Nanobody substitutions against an AMP-dependent synthetase and ligase

The target is an AMP-dependent synthetase and ligase from Enterobacteriaceae: MESLPGRKKDIIVRGGENISSREVEDILLQHPKIHDACVVAMPDERLGERSCAYVVLKAPHHSLSLEEVVAFFSRKRVAKYKYPEHIVVIEKLPRTASGKIQKFLLRKDIMRRLTQDVCE

The starting nanobody, numbered sequentially along its chain: DVQLVESGGGLVQPGGSLRLSCAASGFTITDYDMGWFRQAPGKEREFIGAILGWYGILYYAVSEKGRFTISRDNSKNTLYLQMNSLRPEDTAVYYCAAVGLTNGQKRAEKYYYWGQGTLVTVSS

Modelled complex:
Amino acid sequence: MESLPGRKKDIIVRGGENISSREVEDILLQHPKIHDACVVAMPDERLGERSCAYVVLKAPHHSLSLEEVVAFFSRKRVAKYKYPEHIVVIEKLPRTASGKIQKFLLRKDIMRRLTQDVCE
Amino acid sequence: DVQLVESGGGLVQPGGSLRLSCAASGFTITDYDMGWFRQAPGKEREFIGAILGWYGILYYAVSEKGRFTISRDNSKNTLYLQMNSLRPEDTAVYYCAAVGLTNGQKRAEKYYYWGQGTLVTVSS
């Protein structure tokens, strides 16, 4: 029996709802400003996890707001619990030589963001 | 010799836009964490944001609230700050700074290399 799509990619559990990070990434890649995307879980005290999207933009001087992403997901009629709740712009995603995204580096960045004031 | 040189400052009207440049020499900017700071008259140096190392992860101060965009042109070894919707409160000397790969700190005293600064004045 073959694994279902997304079983080895992270499942984000937000308030008891399962979110496929791959599904959210696929939707993000349809956005006209987005070149590449990786969605990872962000710890949340109330919901358990929230989704955080790391995005590479097609033009380096552009920006992308969470409001723009939410509007895009709304137009695609995506269920609201699947919407990214944080957007982080990155120049390039960390990948191995085989092309696999090194998500542990993005999770380290998330933990740094959550504890920035402590590390000062 | 490590050198950072800011340029692009000047007088701009409220609501206007300005792009600052920081030309780096003596090191490769993708090997360092690069930050933008500003200092208004009579105030302490304030963190604006940073772009980190090879992967270019972007951090912005919460107070910035999306008006400023950091980018770089790695082929020109140059860091940029795009400032939009400028207000009189944005009047300051703007600095770029660099530190080794230490996960880009928002505290100015952690940065080792500094430019001389470029003055931005927002006034009608």

Every structure and binding effect described here is predicted, and none is measured.

Q: In the starting design, our first template, Ile57 touches target Ile90 and Asp109, and the binder's Tyr59 rests against target Arg113. What's the predicted binding outcome of valine in place of Ile57 with glutamate in place of Tyr59?

A: A reduction, so the template stays. The variant cannot be placed reliably on the target, and neither substitution can be blamed alone.

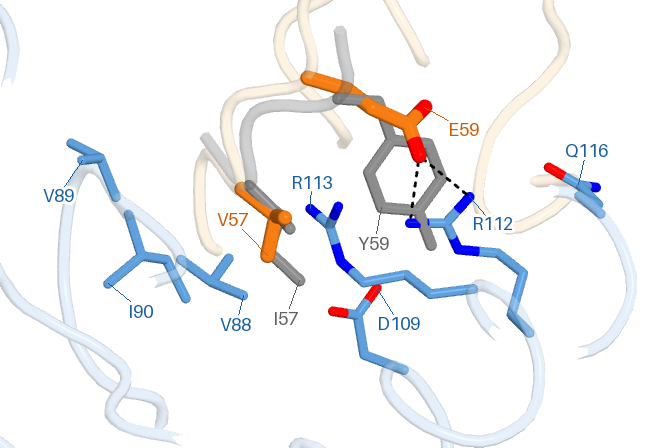
Valine at 57 and glutamate at 59 near target Ile90, Asp109 and Arg113, with old side chains gray, new ones orange and target residues blue. Dashes in these pictures mark polar contacts in a single prediction; the discussion ignores those that don't recur across predictions.

Q: Suppose we put glutamate in place of the binder's Gly104, a CDR3 residue that grazes target Gln116. What happens to binding?

A: Predicted binding decreases, with no dependable pose. Glycine may give this loop a flexibility or clearance that larger residues cannot.

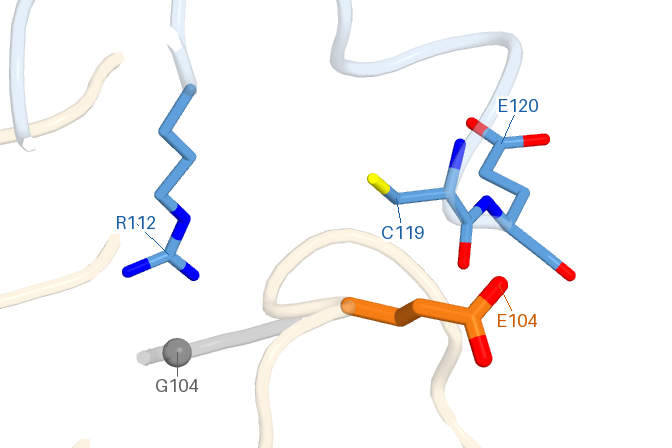
Glutamate at 104, laid onto the template's pose, near target Arg112, Cys119 and Glu120.

Q: Is lysine in place of the binder's Tyr59, which leans on target Arg113, a downgrade from the template?

A: Yes, a predicted downgrade. The new contacts are uncertain, but a positive side chain beside arginine plausibly brings repulsion.

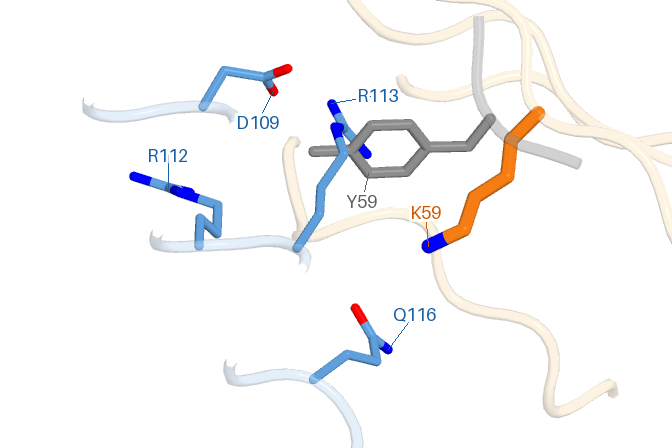
Lysine at 59 near target Asp109, Arg112 and Arg113.

Q: The binder's Ile57 touches target Ile90 and Asp109, while its Lys106 touches target Gln116 and forms a salt bridge with target Asp117. What's the outcome of arginine in place of Ile57 with asparagine in place of Lys106?

A: A reduction in predicted binding, without a trustworthy pose. Disturbed nonpolar packing, removal of the bridging charge, or both could be responsible.

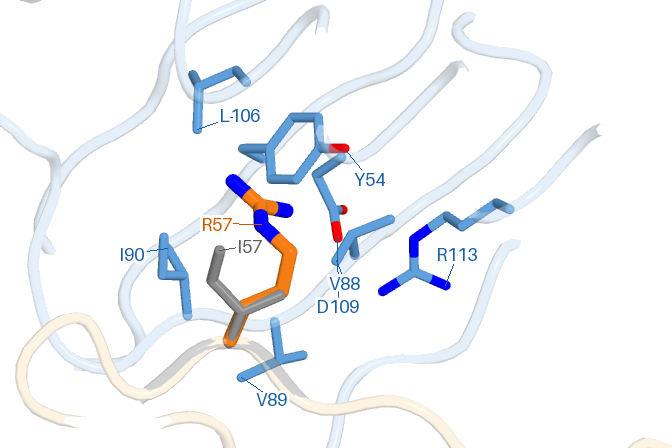
Arginine at 57, laid onto the template's pose, near target Ile90, Asp109 and Arg113.

Q: Say we introduce tyrosine in place of the binder's Gly104, which only brushes target Gln116. What happens to binding?

A: It is predicted to decrease, and no clear pose emerges. An acid and an aromatic residue both lose here, which suggests a problem of size or backbone shape.

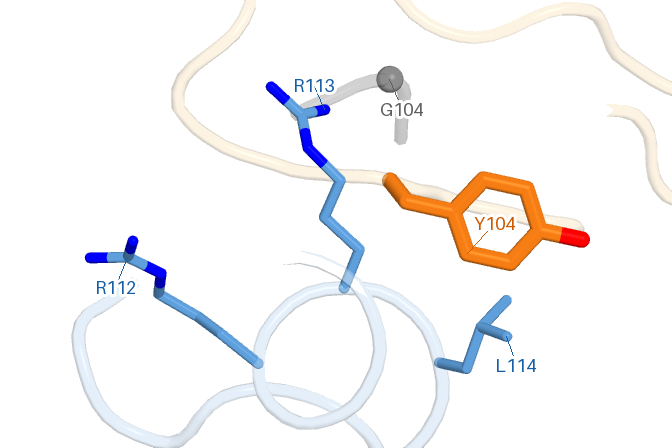
Tyrosine at 104 near target Arg112, Arg113 and Leu114.

Q: Gly56, in the binder's CDR2, hydrogen-bonds backbone to backbone with target Glu91. Should methionine in place of Gly56 count as a downgrade?

A: Yes, a computed downgrade, with the binder's placement unresolved. Methionine has the same backbone bonding groups, so the trouble may lie in fitting its side chain or adopting glycine's backbone angles.

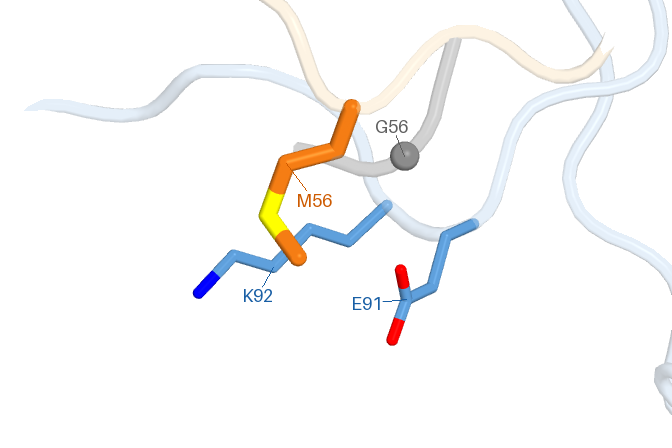
Methionine at 56 near target Glu91 and Lys92.

Q: What's the binding outcome of arginine in place of the binder's Tyr59, the residue lying against target Arg113?

A: A predicted reduction. There is no reliable pose to inspect, but the agreement with lysine suggests that positive charge is unwelcome near target Arg112 and Arg113.

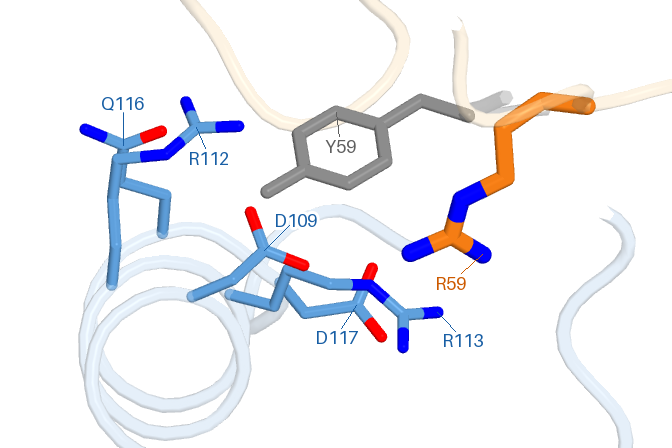
Arginine at 59 near target Arg112, Arg113 and Gln116.

Q: Suppose we put lysine in place of the binder's Arg107, which contacts target Glu120. What happens to binding?

A: Predicted binding stays about level, and the template is unchanged. The lysine finds no lasting partner, and the binder's Asn74 loses its hydrogen bond to target Glu91. Neither lost contact seems essential.

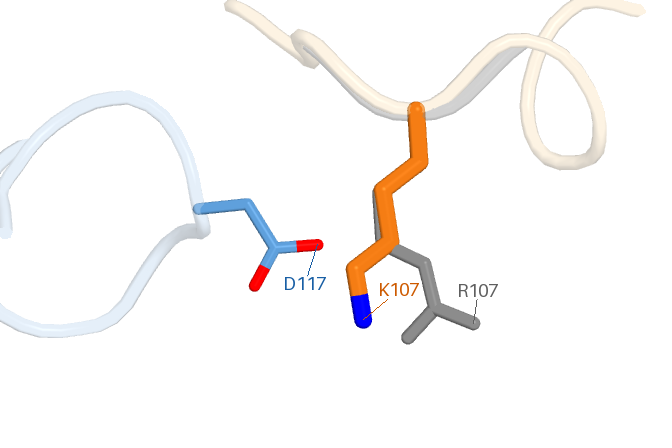
Lysine at 107 near target Asp117, with the old binder laid onto the new pose.

Q: The binder's Leu58 lies against target Val89, pairs backbones with it, and makes a backbone hydrogen bond to target Arg113. Is methionine in place of Leu58 a downgrade?

A: Yes, by prediction, and the pose is uncertain. Both residues are hydrophobic, so leucine's particular shape may help hold the backbones together.

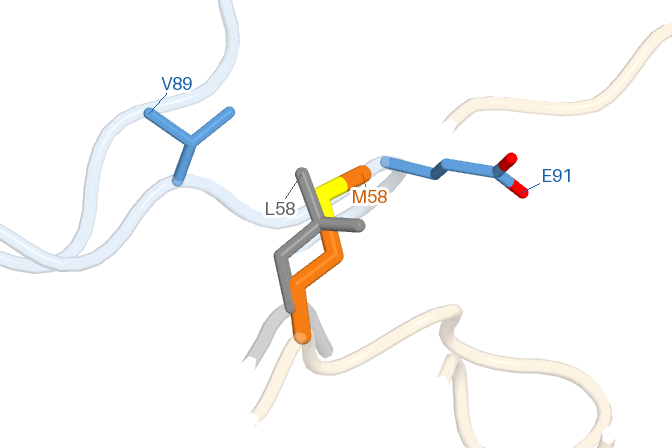
Methionine at 58 near target Val89 and Glu91.

Q: The binder's Tyr55 nestles against target Ile90, Lys92, Leu93 and Pro94, and pairs backbones with target Glu91 and Lys92. What's the outcome of isoleucine in place of both Tyr55 and Leu58, the partner of target Val89 and Arg113?

A: A reduction in modelled binding, with no settled pose. Isoleucine branches close to the backbone and may fit either site poorly, but this trial cannot separate the two.

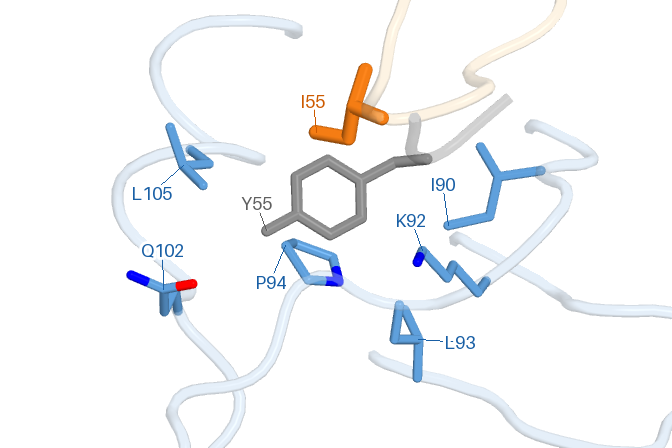
Isoleucine at 55 near target Ile90, Lys92, Leu93 and Pro94.

Q: Say we introduce glutamate in place of the binder's Trp54, which rests on target Lys92. What happens to binding?

A: Predicted binding increases, and this variant becomes the template. Glutamate still touches target Lys92 and adds a salt bridge to it. An opposite charge apparently suits this lysine better than a large ring does.

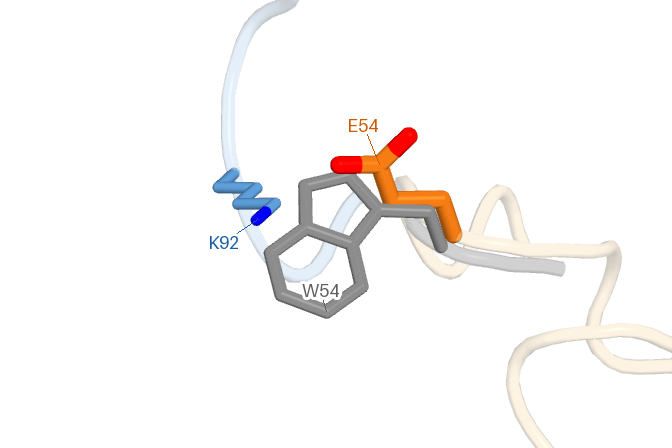
Glutamate at 54 near target Lys92.

Q: The binder's Tyr55 now touches target Ile90, Lys92 and Pro94 and keeps its backbone bonds, while its Tyr59 meets target Arg113. Is glutamine in place of Tyr55 with phenylalanine in place of Tyr59 a downgrade?

A: Yes, a large predicted downgrade, with no credible pose. Losing the broad ring at 55 is the more drastic chemical change and a plausible cause, though it is not isolated here.

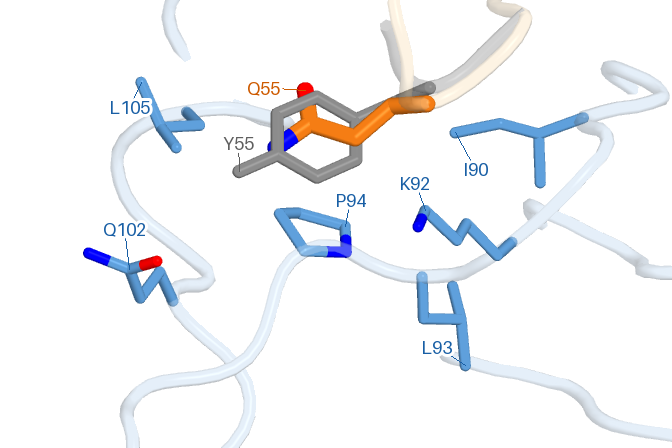
Glutamine at 55 near target Ile90, Lys92 and Pro94.

Q: What's the binding outcome of asparagine in place of the binder's Thr102, which has no consistent contact with the target?

A: No meaningful shift is predicted, so the template stays. Asparagine finds no steady partner either, which probably explains the indifference. The binder's Asn103 stops resting against target Arg112 at no evident cost.

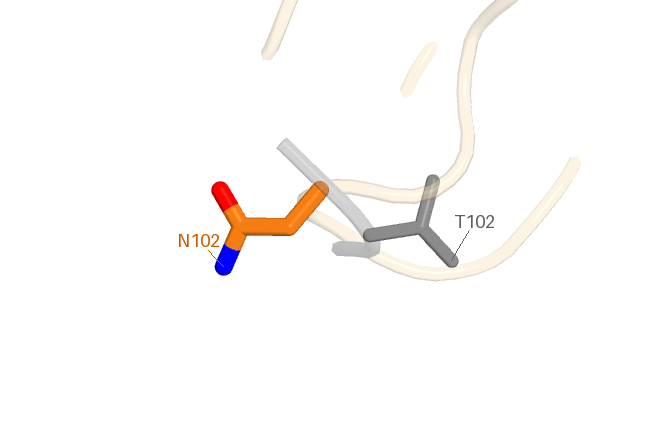
Asparagine at 102, with no target residue close enough to draw.

Q: The template's Ile57 touches target Ile90 and Asp109, and its Asn103 meets target Arg112 through packing and a backbone hydrogen bond. What happens with tryptophan in place of both Ile57 and Asn103?

A: Predicted binding decreases sharply, and the binder cannot be positioned with confidence. Either bulky ring could crowd the interface.

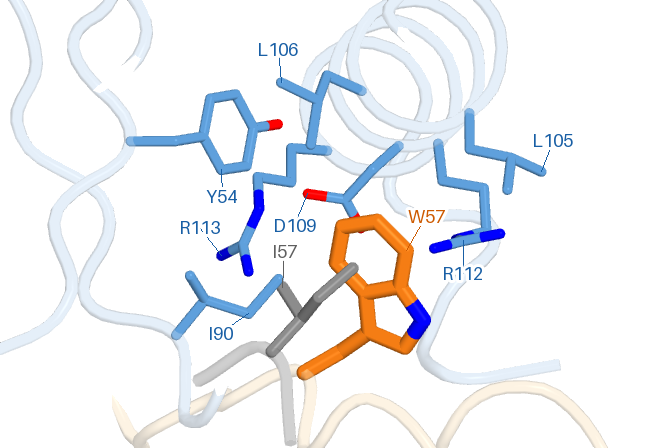
Tryptophan at 57 near target Ile90, Leu105, Leu106 and Asp109.

Q: The binder's Tyr59 touches target Arg113, while its Thr102 has no steady partner. Is phenylalanine in place of Tyr59 with asparagine in place of Thr102 a downgrade?

A: No, a predicted upgrade, and both enter the template. Phenylalanine touches target Arg113 and Gln116. In the binder's CDR3, Gly104 gains backbone hydrogen bonds to target Arg112 and Gln116, and binder Gln105 settles against target Gln116. Binder Asn74 loses its bond to target Glu91, and binder Asn103 its packing with target Arg112.

Asparagine at 102 makes little difference alone, so removing the tyrosine hydroxyl probably drives the gain, perhaps by letting CDR3 sit differently. This also points toward position 55 as the trouble when phenylalanine at 59 is paired with glutamine there.

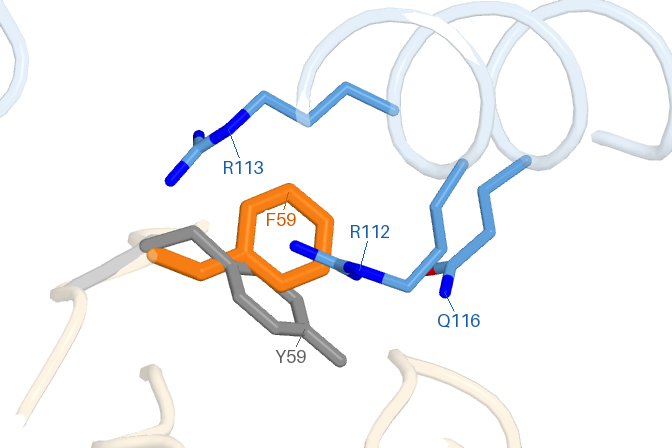
Phenylalanine at 59 near target Arg112, Arg113 and Gln116.

Q: What's the binding outcome of aspartate in place of the binder's Phe59, which lies against target Arg113 and Gln116?

A: A predicted improvement, carried into the template. Aspartate stays against target Arg113 and forms salt bridges with it and target Arg112. Charge complementarity would explain both this gain and the losses with lysine and arginine. Glutamate here belongs to a losing variant, but it is longer and comes with valine at 57 on a different template, so that loss need not reflect its charge.

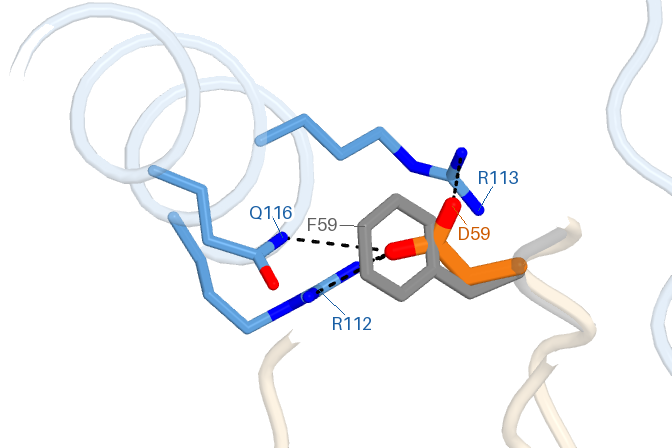
Aspartate at 59 near target Arg112, Arg113 and Gln116.

Q: The binder's Tyr55 now touches target Ile90, Lys92, Pro94 and Leu105, and pairs backbones with target Glu91 and Lys92. If we put leucine in place of Tyr55, what happens to binding?

A: Predicted binding decreases greatly, and the pose shifts. Leucine touches target Pro94, Leu106 and Asp109, without the old backbone pairing. Binder Leu52 and Asp59 lose their packing and salt bridge, respectively, with target Arg112, and binder Leu58 loses its bond to target Arg113. New contacts with target Val88, His62 and Arg113 do not compensate. The tyrosine appears to anchor the whole loop.

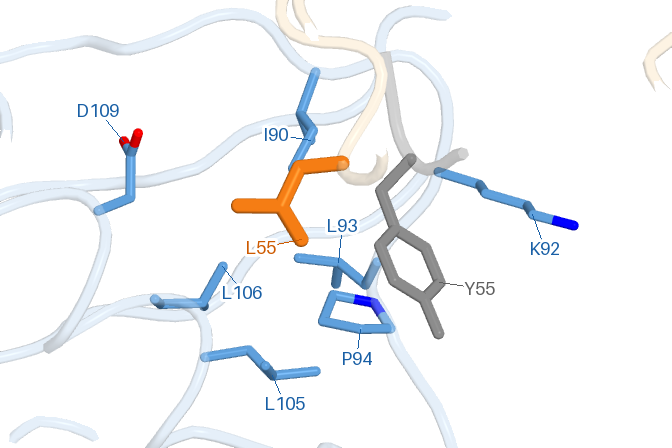
Leucine at 55 near target Ile90, Pro94, Leu106 and Asp109.

Q: Should serine in place of the binder's Leu52, which presses against target Arg112, count as a downgrade?

A: Yes, a predicted downgrade, so the template stays. Serine makes no stable target contact, and the salt bridge from binder Asp59 to target Arg112 disappears. Leucine may hold that flexible arginine within the aspartate's reach.

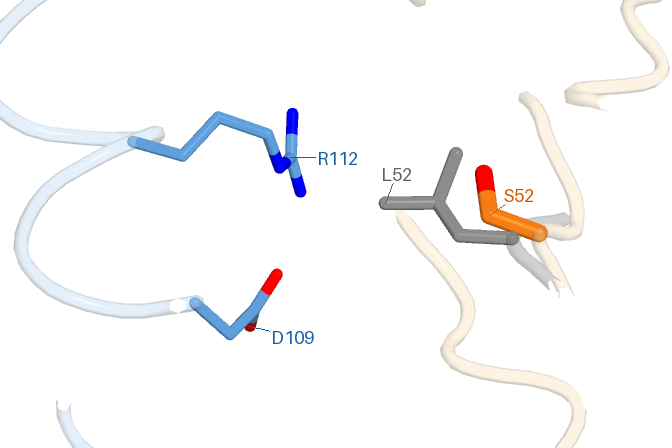
Serine at 52 near target Asp109 and Arg112.

The best design overall has glutamate in place of Trp54, aspartate in place of Tyr59 and asparagine in place of Thr102. Its predicted binding is far better than the start's, and its interface is modelled with moderate confidence.

Its sequence: DVQLVESGGGLVQPGGSLRLSCAASGFTITDYDMGWFRQAPGKEREFIGAILGEYGILDYAVSEKGRFTISRDNSKNTLYLQMNSLRPEDTAVYYCAAVGLNNGQKRAEKYYYWGQGTLVTVSS

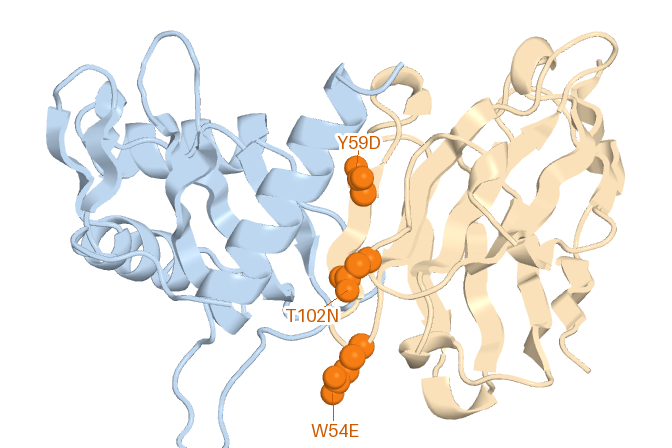
The whole final complex, with the target pale blue, the binder pale orange and side chains that differ from the start as orange spheres.

The predictions favor a binder whose CDR2 carries the interface, pairing the backbones of Tyr55, Gly56 and Leu58 with the target's stretch from Val89 to Lys92. They favor keeping tyrosine's ring at 55, glycine at 56 and leucine at 58. Isoleucine at 57 also looks worth keeping, though it changes only in paired substitutions. Binder Ile51 and framework Arg72 support this region at target Glu91, but neither is tested.

Around that core, the predictions favor acids facing the target's basic residues: glutamate at 54 for target Lys92, and aspartate at 59 for target Arg112 and Arg113, with leucine at 52 in support. In the binder's CDR3, glycine is preferred at 104, while 102 and 107 tolerate the conservative substitutions tried. The predictions argue against positive charge at 59, larger residues at 56 or 104, a small polar residue at 52, and above all giving up the tyrosine at 55.